Antibody variants against a bacterial Rrf2 family transcriptional regulator

A loop isoleucine, set between an asparagine and a proline, marked the site studied here on a bacterial Rrf2 family transcriptional regulator. The binder was an antibody Fv, numbered sequentially along each chain. All structures and outcomes reflected how a computational model saw the interface, and none came from the laboratory.

Target sequence: MKISRASDYAIRGLVYMAKKPAGSICFVKDIAKNTDSPASFMSKIFQSLAKSGLVHSFIGTKGGFTFNIPPENITIKMIVEIIDGPVVLNRCVVNKSSCRNVGNCDVHFMWADIQKMLTKALSSYSIADFASNTHKNKLSEYDLNFS

Starting heavy and light chains: VH: DVQLQESGPSLVKPSQTLSLTCSVTGDSITSGIWSWIRKFPGNRLEYMGYVILFGTTYYNPSLKSRISITRDTSKNQYYLDLNSVTTEDTATYYCANYPFDYWGQGTLVTVSA VL: DIVLTQSPATLSVTPGNSVSLSCRASQSVSMQLHWYQQKSHESPRLLIKYASELESGIPSRFSGSGSGTDFTLSINSVETEDFGMYFCQQTFSANSTFGGGTKLEIK

Predicted structure:
């Protein structure tokens, strides 16, 4: 499984929007600037998010994007799946009958467990969680230990 | 040109599972957000939940222990299962896209012994 | 949950007159407030989205205004086909909610 650059920027862009006053309309240029992303790349990402229904695109004098789904309801799993497709570690996890190799059958239970843990973890975080100071305080302590 | 149609039983006994189907034509359910809403006697509307890409769901917290929304993309259908129903679950059930453009005709489901 | 209070509960009007329907939210929902009409034996029909955006195919005699907590649906020169129930819905919070409705009836 690989989380793309597009998913990473989508998450950053939505977190930027969630930090604005609730109901704010945000322009792609501002989102791209504040997330160190190329504007054309961010525009393509937000077109996908709008097609999926996560954001609403205003046209005319109110141009820009706002949340269509409240940020509390937008999980990291949703974003990754919209951008990168289903979160799957390998084929044995999704189809037990494809584990015909004796070695693969022997470890299938382990991969199913890891897949379950990964899915639960990605579903446990919402965009709103990253707009709050609670997570920012914890991350600040962690970042200091890395430097 | 998008059309939604509810189908399923009109009568369900208490403690059973209420199961409904929404058939969608004119658009693919693999894009967008697809929801269930119900209207109780007395004109009160309640948003029940939705399903989005790859089967990710949101459920109204008041229902989350009893509700399941699933889909079959090969049939372009999505489903409502509501477990352990009581007479208080008697309502007209609607399928609709989220946030609002298209609604089904609605189906009255009565929960009665 | 965000409570939407619609008033009046019933509004009697003579066709040709104009009316305003109120929806008040218990806390700010910004512009994420939508209006529906439901006639007898029909499904709800979207009229106004995002407080003031008229839905395609809806007559221009319908308009919406407001933001935050106070919203108004206006119908200029009410026609006989406009009688029925009107509901507001907020999609601002995680748990979307509807108002209790206003019945528009002939005087």
């Amino acid at each position: 499984m690989k989380i793309s650059r597009a998913s990473d920027y989508a998450i950053r862009g939505l977190v930027y929007m969630a930090k604005k006053p609730a109901g704010s309309i945000c322009f792609v240029k501002d989102i791209a600037k504040n997330t160190d992303s190329p504007a054309s790349f961010m525009s393509k990402i937000f077109q996908s998010l709008a097609k999926s229904g996560l954001v609403h695109s205003f046209i005319g004098t109110k141009g820009g994007f706002t949340f269509n789904i409240p940020p509390e309801n937008i999980t990291i799993k949703m974003i990754v799946e919209i951008i990168d497709g289903p979160v799957v570690l390998n084929r044995c996890v999704v189809n037990k009958s494809s584990c015909r190799n004796v070695g693969n059958c022997d470890v299938h239970f382990m991969w199913a467990d890891i897949q379950k843990m990964l899915t639960k973890a990605l579903s446990s975080y919402s965009i709103a969680d990253f707009a709050s100071n609670t997570h920012k305080n914890k991350l600040s302590e962690y970042d200091l230990n890395f430097s | 040109d998008v059309q939604l149609q509810e189908s399923g039983p009109s009568l369900v006994k208490p403690s059973q599972t209420l199961s409904l189907t929404c058939s969608v034509t004119g658009d693919s359910i693999t894009s967008g957000i697809w929801s269930w809403i119900r209207k109780f006697p007395g004109n009160r509307l309640e948003y029940m939940g939705y399903v989005i890409l790859f089967g990710t769901t949101y459920y109204n917290p008041s229902l989350k222990s009893r509700i399941s929304i699933t889909r079959d993309t090969s049939k372009n259908q999505y489903y409502l299962d509501l477990n352990s129903v009581t007479t208080e679950d008697t309502a007209t059930y609607y399928c609709a896209n989220y946030p609002f453009d298209y609604w089904g005709q609605g189906t009255l489901v009565t929960v009665s012994a | 949950d965000i409570v939407l209070t619609q008033s009046p509960a019933t509004l009697s009007v003579t066709p040709g007159n104009s009316v305003s329907l109120s929806c008040r939210a218990s806390q700010s929902v910004s512009m994420q407030l939508h209006w529906y009409q439901q006639k007898s034996h029909e499904s709800p029909r979207l009229l106004i989205k995002y407080a003031s955006e008229l839905e395609s195919g809806i007559p221009s005699r319908f308009s919406g205004s407001g933001s935050g907590t106070d919203f108004t649906l206006s119908i200029n020169s009410v026609e006989t086909e406009d009688f029925g129930m009107y509901f507001c819905q907020q999609t601002f919070s995680a748990n979307s909610t509807f108002g209790g409705g206003t019945k528009l009836e002939i005087k």

Initially, heavy-chain I33, Y50 and Y98 gathered around that isoleucine, target I69, while heavy-chain CDR2 also reached the helix carrying target K77, M78, E81 and I82. Light-chain Y50 lay against target H56 and F58. Each variant was made from, and compared with, the best design so far.

1. Light-chain E to T at position 53 and A to R at position 94 together ranked lower. E53 in CDR2 had grazed target H56 and F58, and the backbone of A94 in CDR3 had hydrogen-bonded to target N73. The variant could not be placed reliably. Arginine may have been too bulky, but neither edit was isolated.

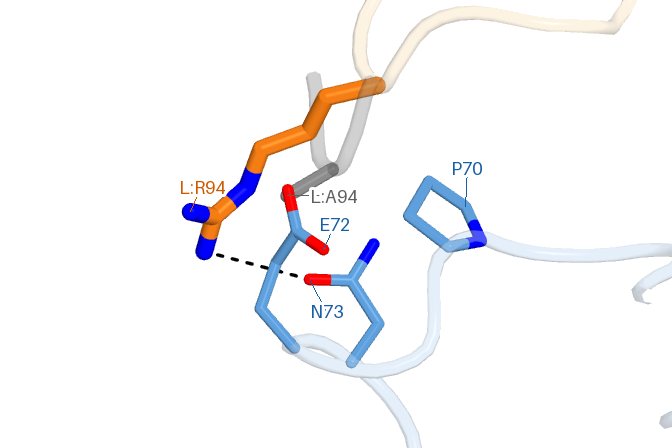
Light-chain A to R at position 94 near target P70, E72 and N73, with the old side chain gray, the new one orange and target residues blue. Dashes in these pictures mark polar contacts in a single prediction; the text follows the consensus of the predictions, so the two can differ.

2. Light-chain A to S at position 94 was computed to be favorable and was kept. The backbone hydrogen bond to target N73 gave way to a hydrogen bond with target E72. Serine adds a hydroxyl with little bulk, which probably suited this polar stretch of helix.

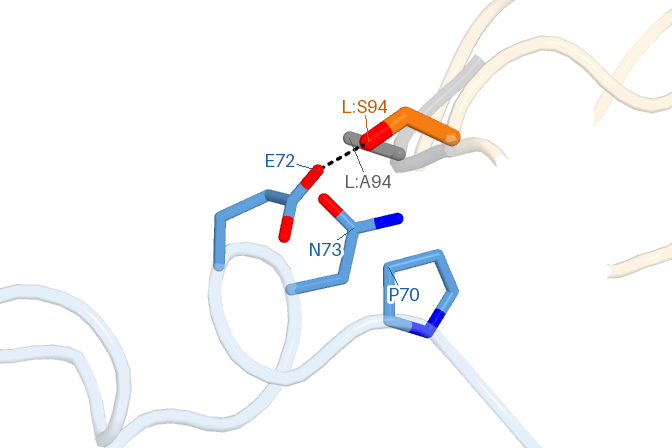
Light-chain A to S at position 94 near target P70, E72 and N73.

3. With heavy-chain I to H at position 33 and Y to D at position 50, predicted affinity was far lower. I33 in CDR1 had rested on target G53 and I69, while Y50 in CDR2 had met I69 and hydrogen-bonded to target N73. No dependable pose emerged, plausibly because two polar replacements left I69 without its hydrophobic cover.

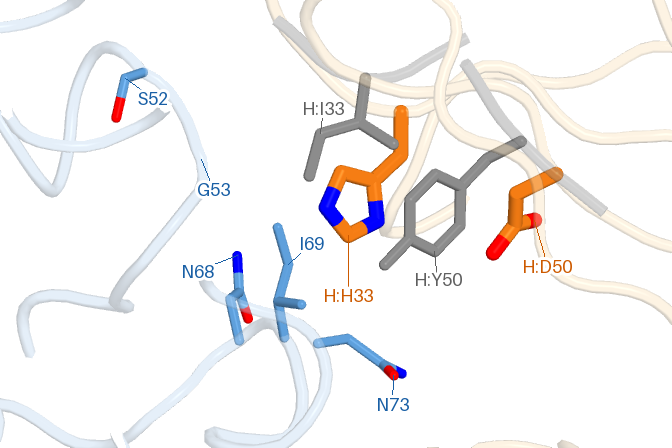
Heavy-chain I to H at position 33 and Y to D at position 50 near target G53, I69 and N73.

4. A variant combining light-chain Y to T at position 50 and T to I at position 91 ranked far lower. Y50 in CDR2 had lain against target H56 and F58 and hydrogen-bonded to target N68, which T91 in CDR3 only brushed. The new pose was uncertain. Losing the ring seemed a likely cause, although crowding by isoleucine remained possible.

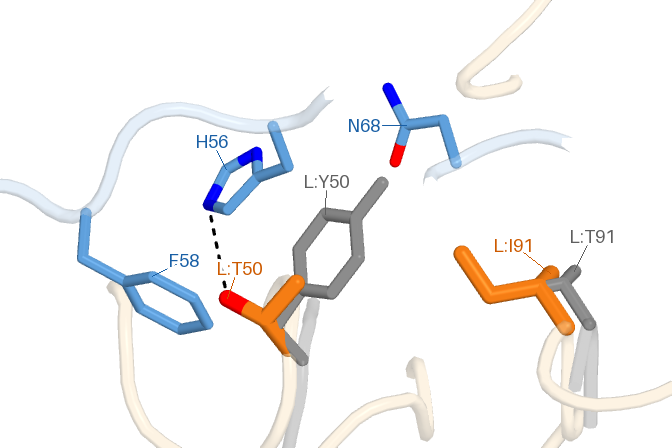
Light-chain Y to T at position 50 and T to I at position 91 near target H56, F58 and N68.

5. Heavy-chain Y to H at position 98, with light-chain T to V at position 91, was computed to be unfavorable. Y98 in CDR3 had contacted target N68 and I69 and hydrogen-bonded to the N68 backbone; T91 had scarcely reached N68. With no credible placement for the variant, the effects of the ionizable histidine and the nonpolar valine could not be separated.

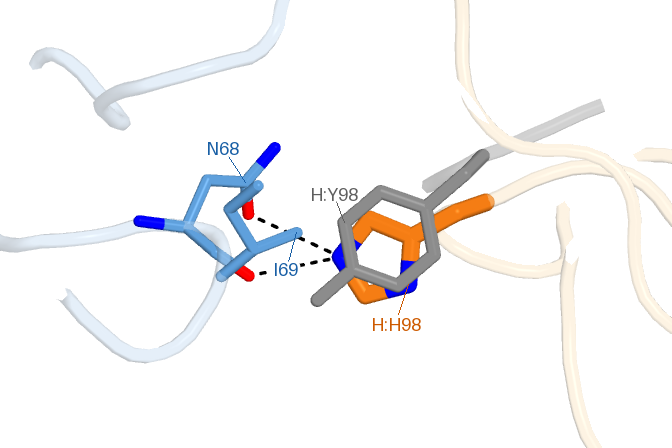
Heavy-chain Y to H at position 98 near target N68 and I69.

6. Heavy-chain Y to L at position 50, F to K at position 54 and T to M at position 56, plus light-chain Q to W at position 32, gave a far lower predicted affinity. The heavy-chain residues had engaged target I69 and N73, E81 and P86, and M78, respectively, and Q32 had hydrogen-bonded to the target F67 backbone. The model found no convincing arrangement, and too much had changed to blame any single edit.

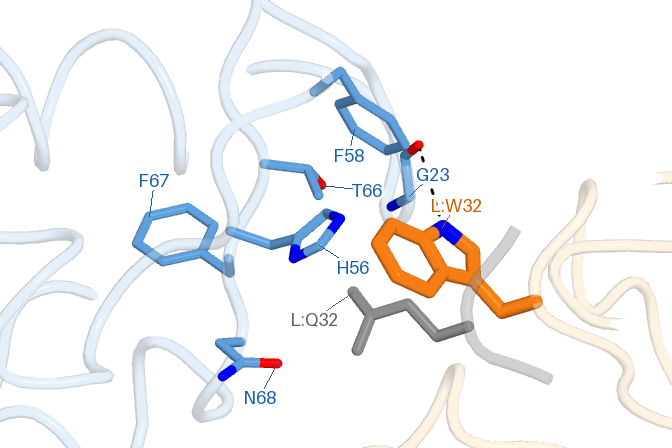
Light-chain Q to W at position 32 near target G23, T66, F67 and N68.

7. Heavy-chain Y to E at position 98 ranked lower on its own. The tyrosine had sat against target N68 and I69, whereas the glutamate variant had no reliable pose. A carboxylate is costly to shield from water, and it may have been poorly tolerated beside these uncharged residues.

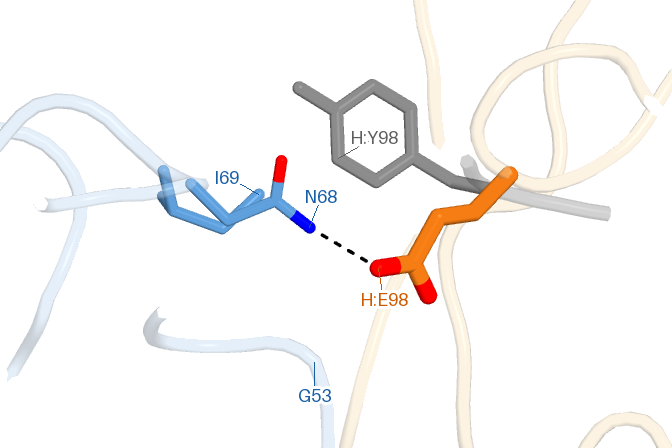
Heavy-chain Y to E at position 98 near target G53, N68 and I69.

8. Heavy-chain Y to N at position 50 and L to F at position 53, with light-chain Y to L at position 50 and E to I at position 53, were computed to be strongly unfavorable. Heavy-chain L53 had met target I82, and light-chain E53 had hydrogen-bonded to target H56. The binding geometry became uncertain, perhaps because the rings covering target I69, H56 and F58 were removed together.

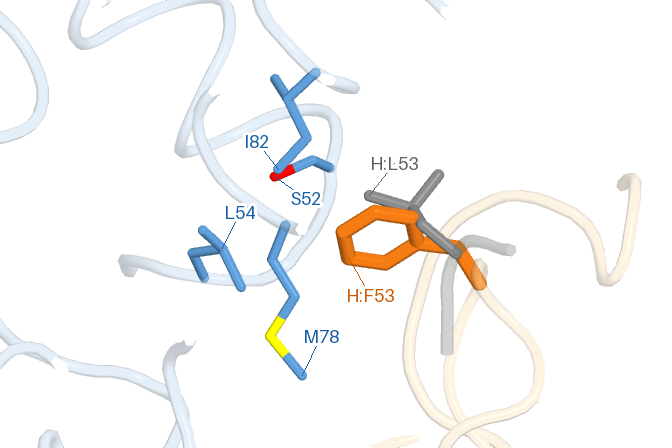
Heavy-chain L to F at position 53 near target L54, M78 and I82.

9. Predicted affinity was lower after light-chain S to V at position 94. Serine had hydrogen-bonded to target E72, and with valine the complex could not be modelled with confidence. Since alanine had also lacked a hydroxyl yet supported a pose, valine's branched bulk may have added to the penalty.

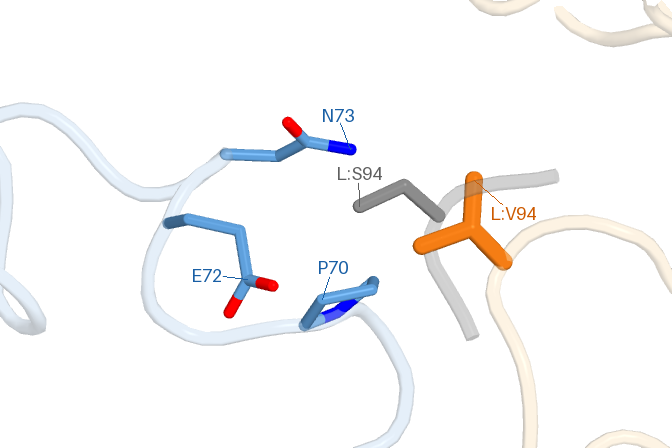
Light-chain S to V at position 94 near target P70, E72 and N73.

10. Light-chain S to M at position 93 left the ranking essentially unchanged and was not kept. Both side chains only skimmed target P70, suggesting that this CDR3 position offered little surface for a longer residue to use.

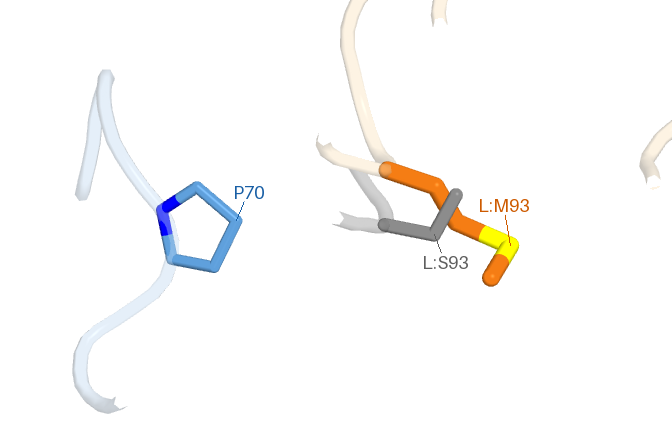
Light-chain S to M at position 93 near target P70.

11. Heavy-chain T to D at position 56 ranked higher and was carried forward. Like threonine, the aspartate lay against target M78, but it also formed a salt bridge with target K77. That attraction apparently outweighed the like charge of nearby target E81. Elsewhere, light-chain S94 gained a hydrogen bond to target N73.

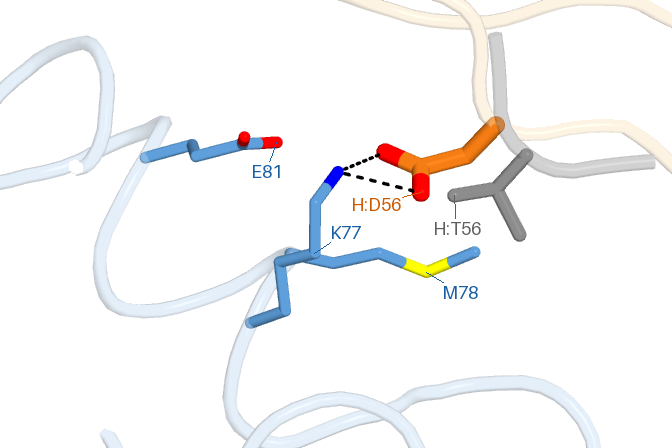
Heavy-chain T to D at position 56 near target K77, M78 and E81.

12. Heavy-chain F to Y at position 54 and D to E at position 101 gave a higher predicted affinity, and both were retained. The tyrosine preserved the ring's contacts with target E81 and P86 and also reached target G85. Position 101 in CDR3 had no persistent target contact before or after. The tyrosine thus offered the more direct explanation, though it was not tested alone.

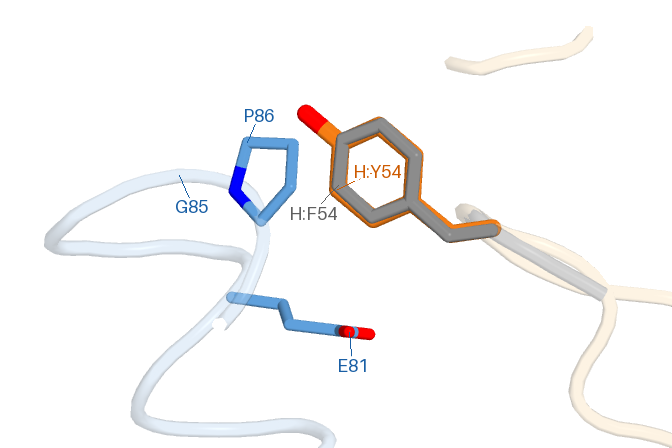
Heavy-chain F to Y at position 54 near target E81, G85 and P86.

13. Heavy-chain Y to F at position 98 was computed to be about neutral and was set aside. Phenylalanine stayed against target N68 but lost the backbone hydrogen bond and the contact with target I69. Those interactions therefore seemed to contribute little.

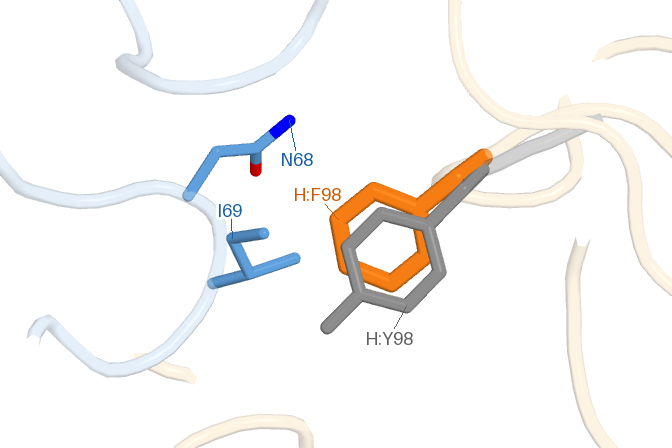
Heavy-chain Y to F at position 98 near target N68 and I69.

14. Light-chain Q to H at position 32 and Y to F at position 50 ranked higher, and the pair was adopted. Q32 in CDR1 had by then only grazed target T66, F67 and N68. Histidine settled against target G23 and T66 and hydrogen-bonded to T66 and the F67 backbone. F50 gave up the hydrogen bond to N68 but kept target H56 and F58 and added T66. Light-chain K49 gained contact with H56, while light-chain E53 lost F58. A closer fit around T66 may explain the joint gain.

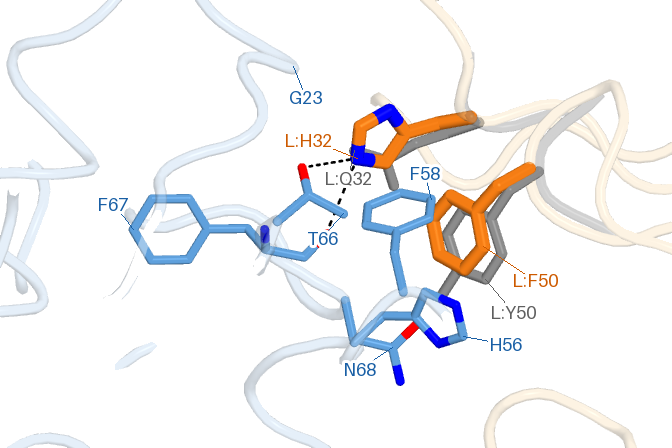
Light-chain Q to H at position 32 and Y to F at position 50 near target G23, H56, F58, T66 and F67.

15. Predicted affinity was about the same with heavy-chain Y to S at position 98, so the edit was not kept. Serine made only glancing contact with target N68, where tyrosine had engaged both N68 and I69. Even the ring appeared dispensable, which suggested that glutamate's earlier penalty came from its charge.

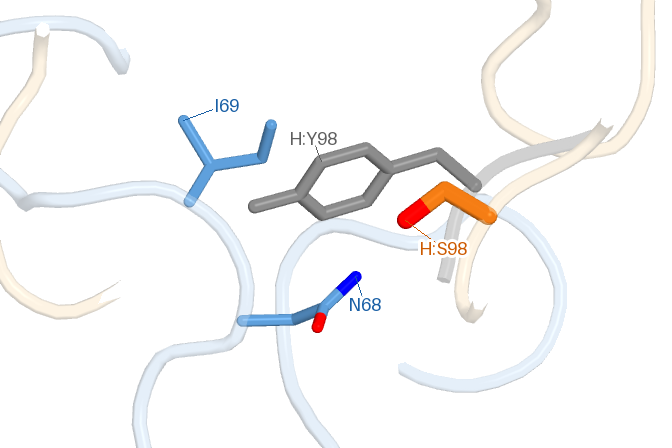
Heavy-chain Y to S at position 98 near target N68 and I69.

16. Heavy-chain Y to S at position 98, paired with light-chain M to I at position 31, ranked about level and was not adopted. S98 again just brushed target N68. I31 in CDR1 met target I25 and F58, where methionine had made no lasting contact. Why this added packing brought no gain was unclear.

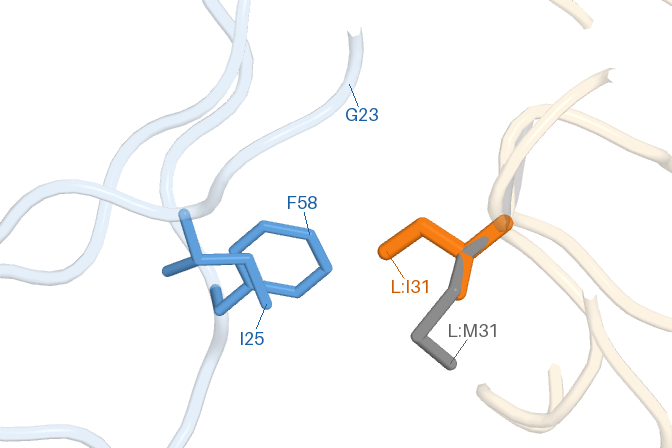
Light-chain M to I at position 31 near target G23, I25 and F58.

17. Heavy-chain I to M at position 52, L to G at position 53, Y to S at position 98 and P to G at position 99 were together computed to be favorable and were kept. M52 retained isoleucine's contact with target M78 and extended to target L54. G53 and G99 gave up contacts with target I82 and N68, respectively, and S98 lightly touched target S52, G53 and N68. The flexible methionine may have fitted the hydrophobic patch better as the glycines let the loops adjust, but no edit could be credited individually.

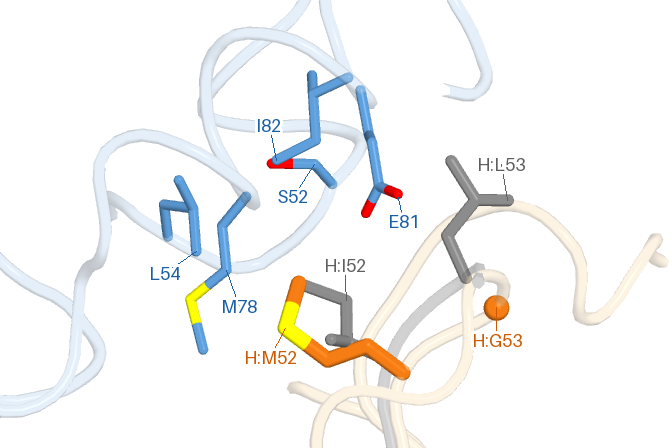
Heavy-chain I to M at position 52 and L to G at position 53 near target L54, M78 and I82.

Variant 17 was the best design overall. It ranked far higher than the start, and its interface was predicted with confidence.

Final heavy and light chains: VH: DVQLQESGPSLVKPSQTLSLTCSVTGDSITSGIWSWIRKFPGNRLEYMGYVMGYGDTYYNPSLKSRISITRDTSKNQYYLDLNSVTTEDTATYYCANSGFEYWGQGTLVTVSA VL: DIVLTQSPATLSVTPGNSVSLSCRASQSVSMHLHWYQQKSHESPRLLIKFASELESGIPSRFSGSGSGTDFTLSINSVETEDFGMYFCQQTFSSNSTFGGGTKLEIK

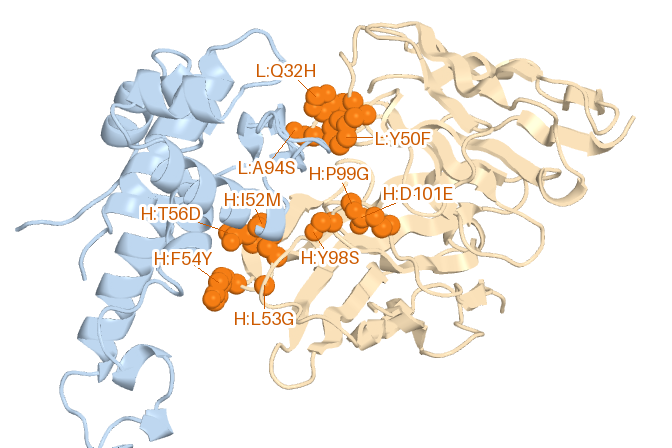
The whole final complex, with the target pale blue, the binder pale orange and side chains that differ from the start as orange spheres.

The predictions favored hydrophobic cover for target I69 from heavy-chain I33 and Y50, and an aromatic ring at light-chain position 50 against target H56 and F58. Variants that removed these residues ranked far lower, though always with other edits present. Single edits supported an aspartate at heavy-chain position 56, paired with target K77, and a small polar serine at light-chain position 94, beside target E72 and N73. Combined edits pointed to light-chain H32 against target T66 and F67, heavy-chain M52 against target L54 and M78, and heavy-chain Y54 against target E81 and P86.

Heavy-chain position 98 tolerated tyrosine, phenylalanine or serine, and a longer side chain at light-chain position 93 made little difference. The predictions argued against negative charge at heavy-chain position 98, bulk at light-chain position 94, and stripping the hydrophobic and aromatic cover from target I69, H56 and F58.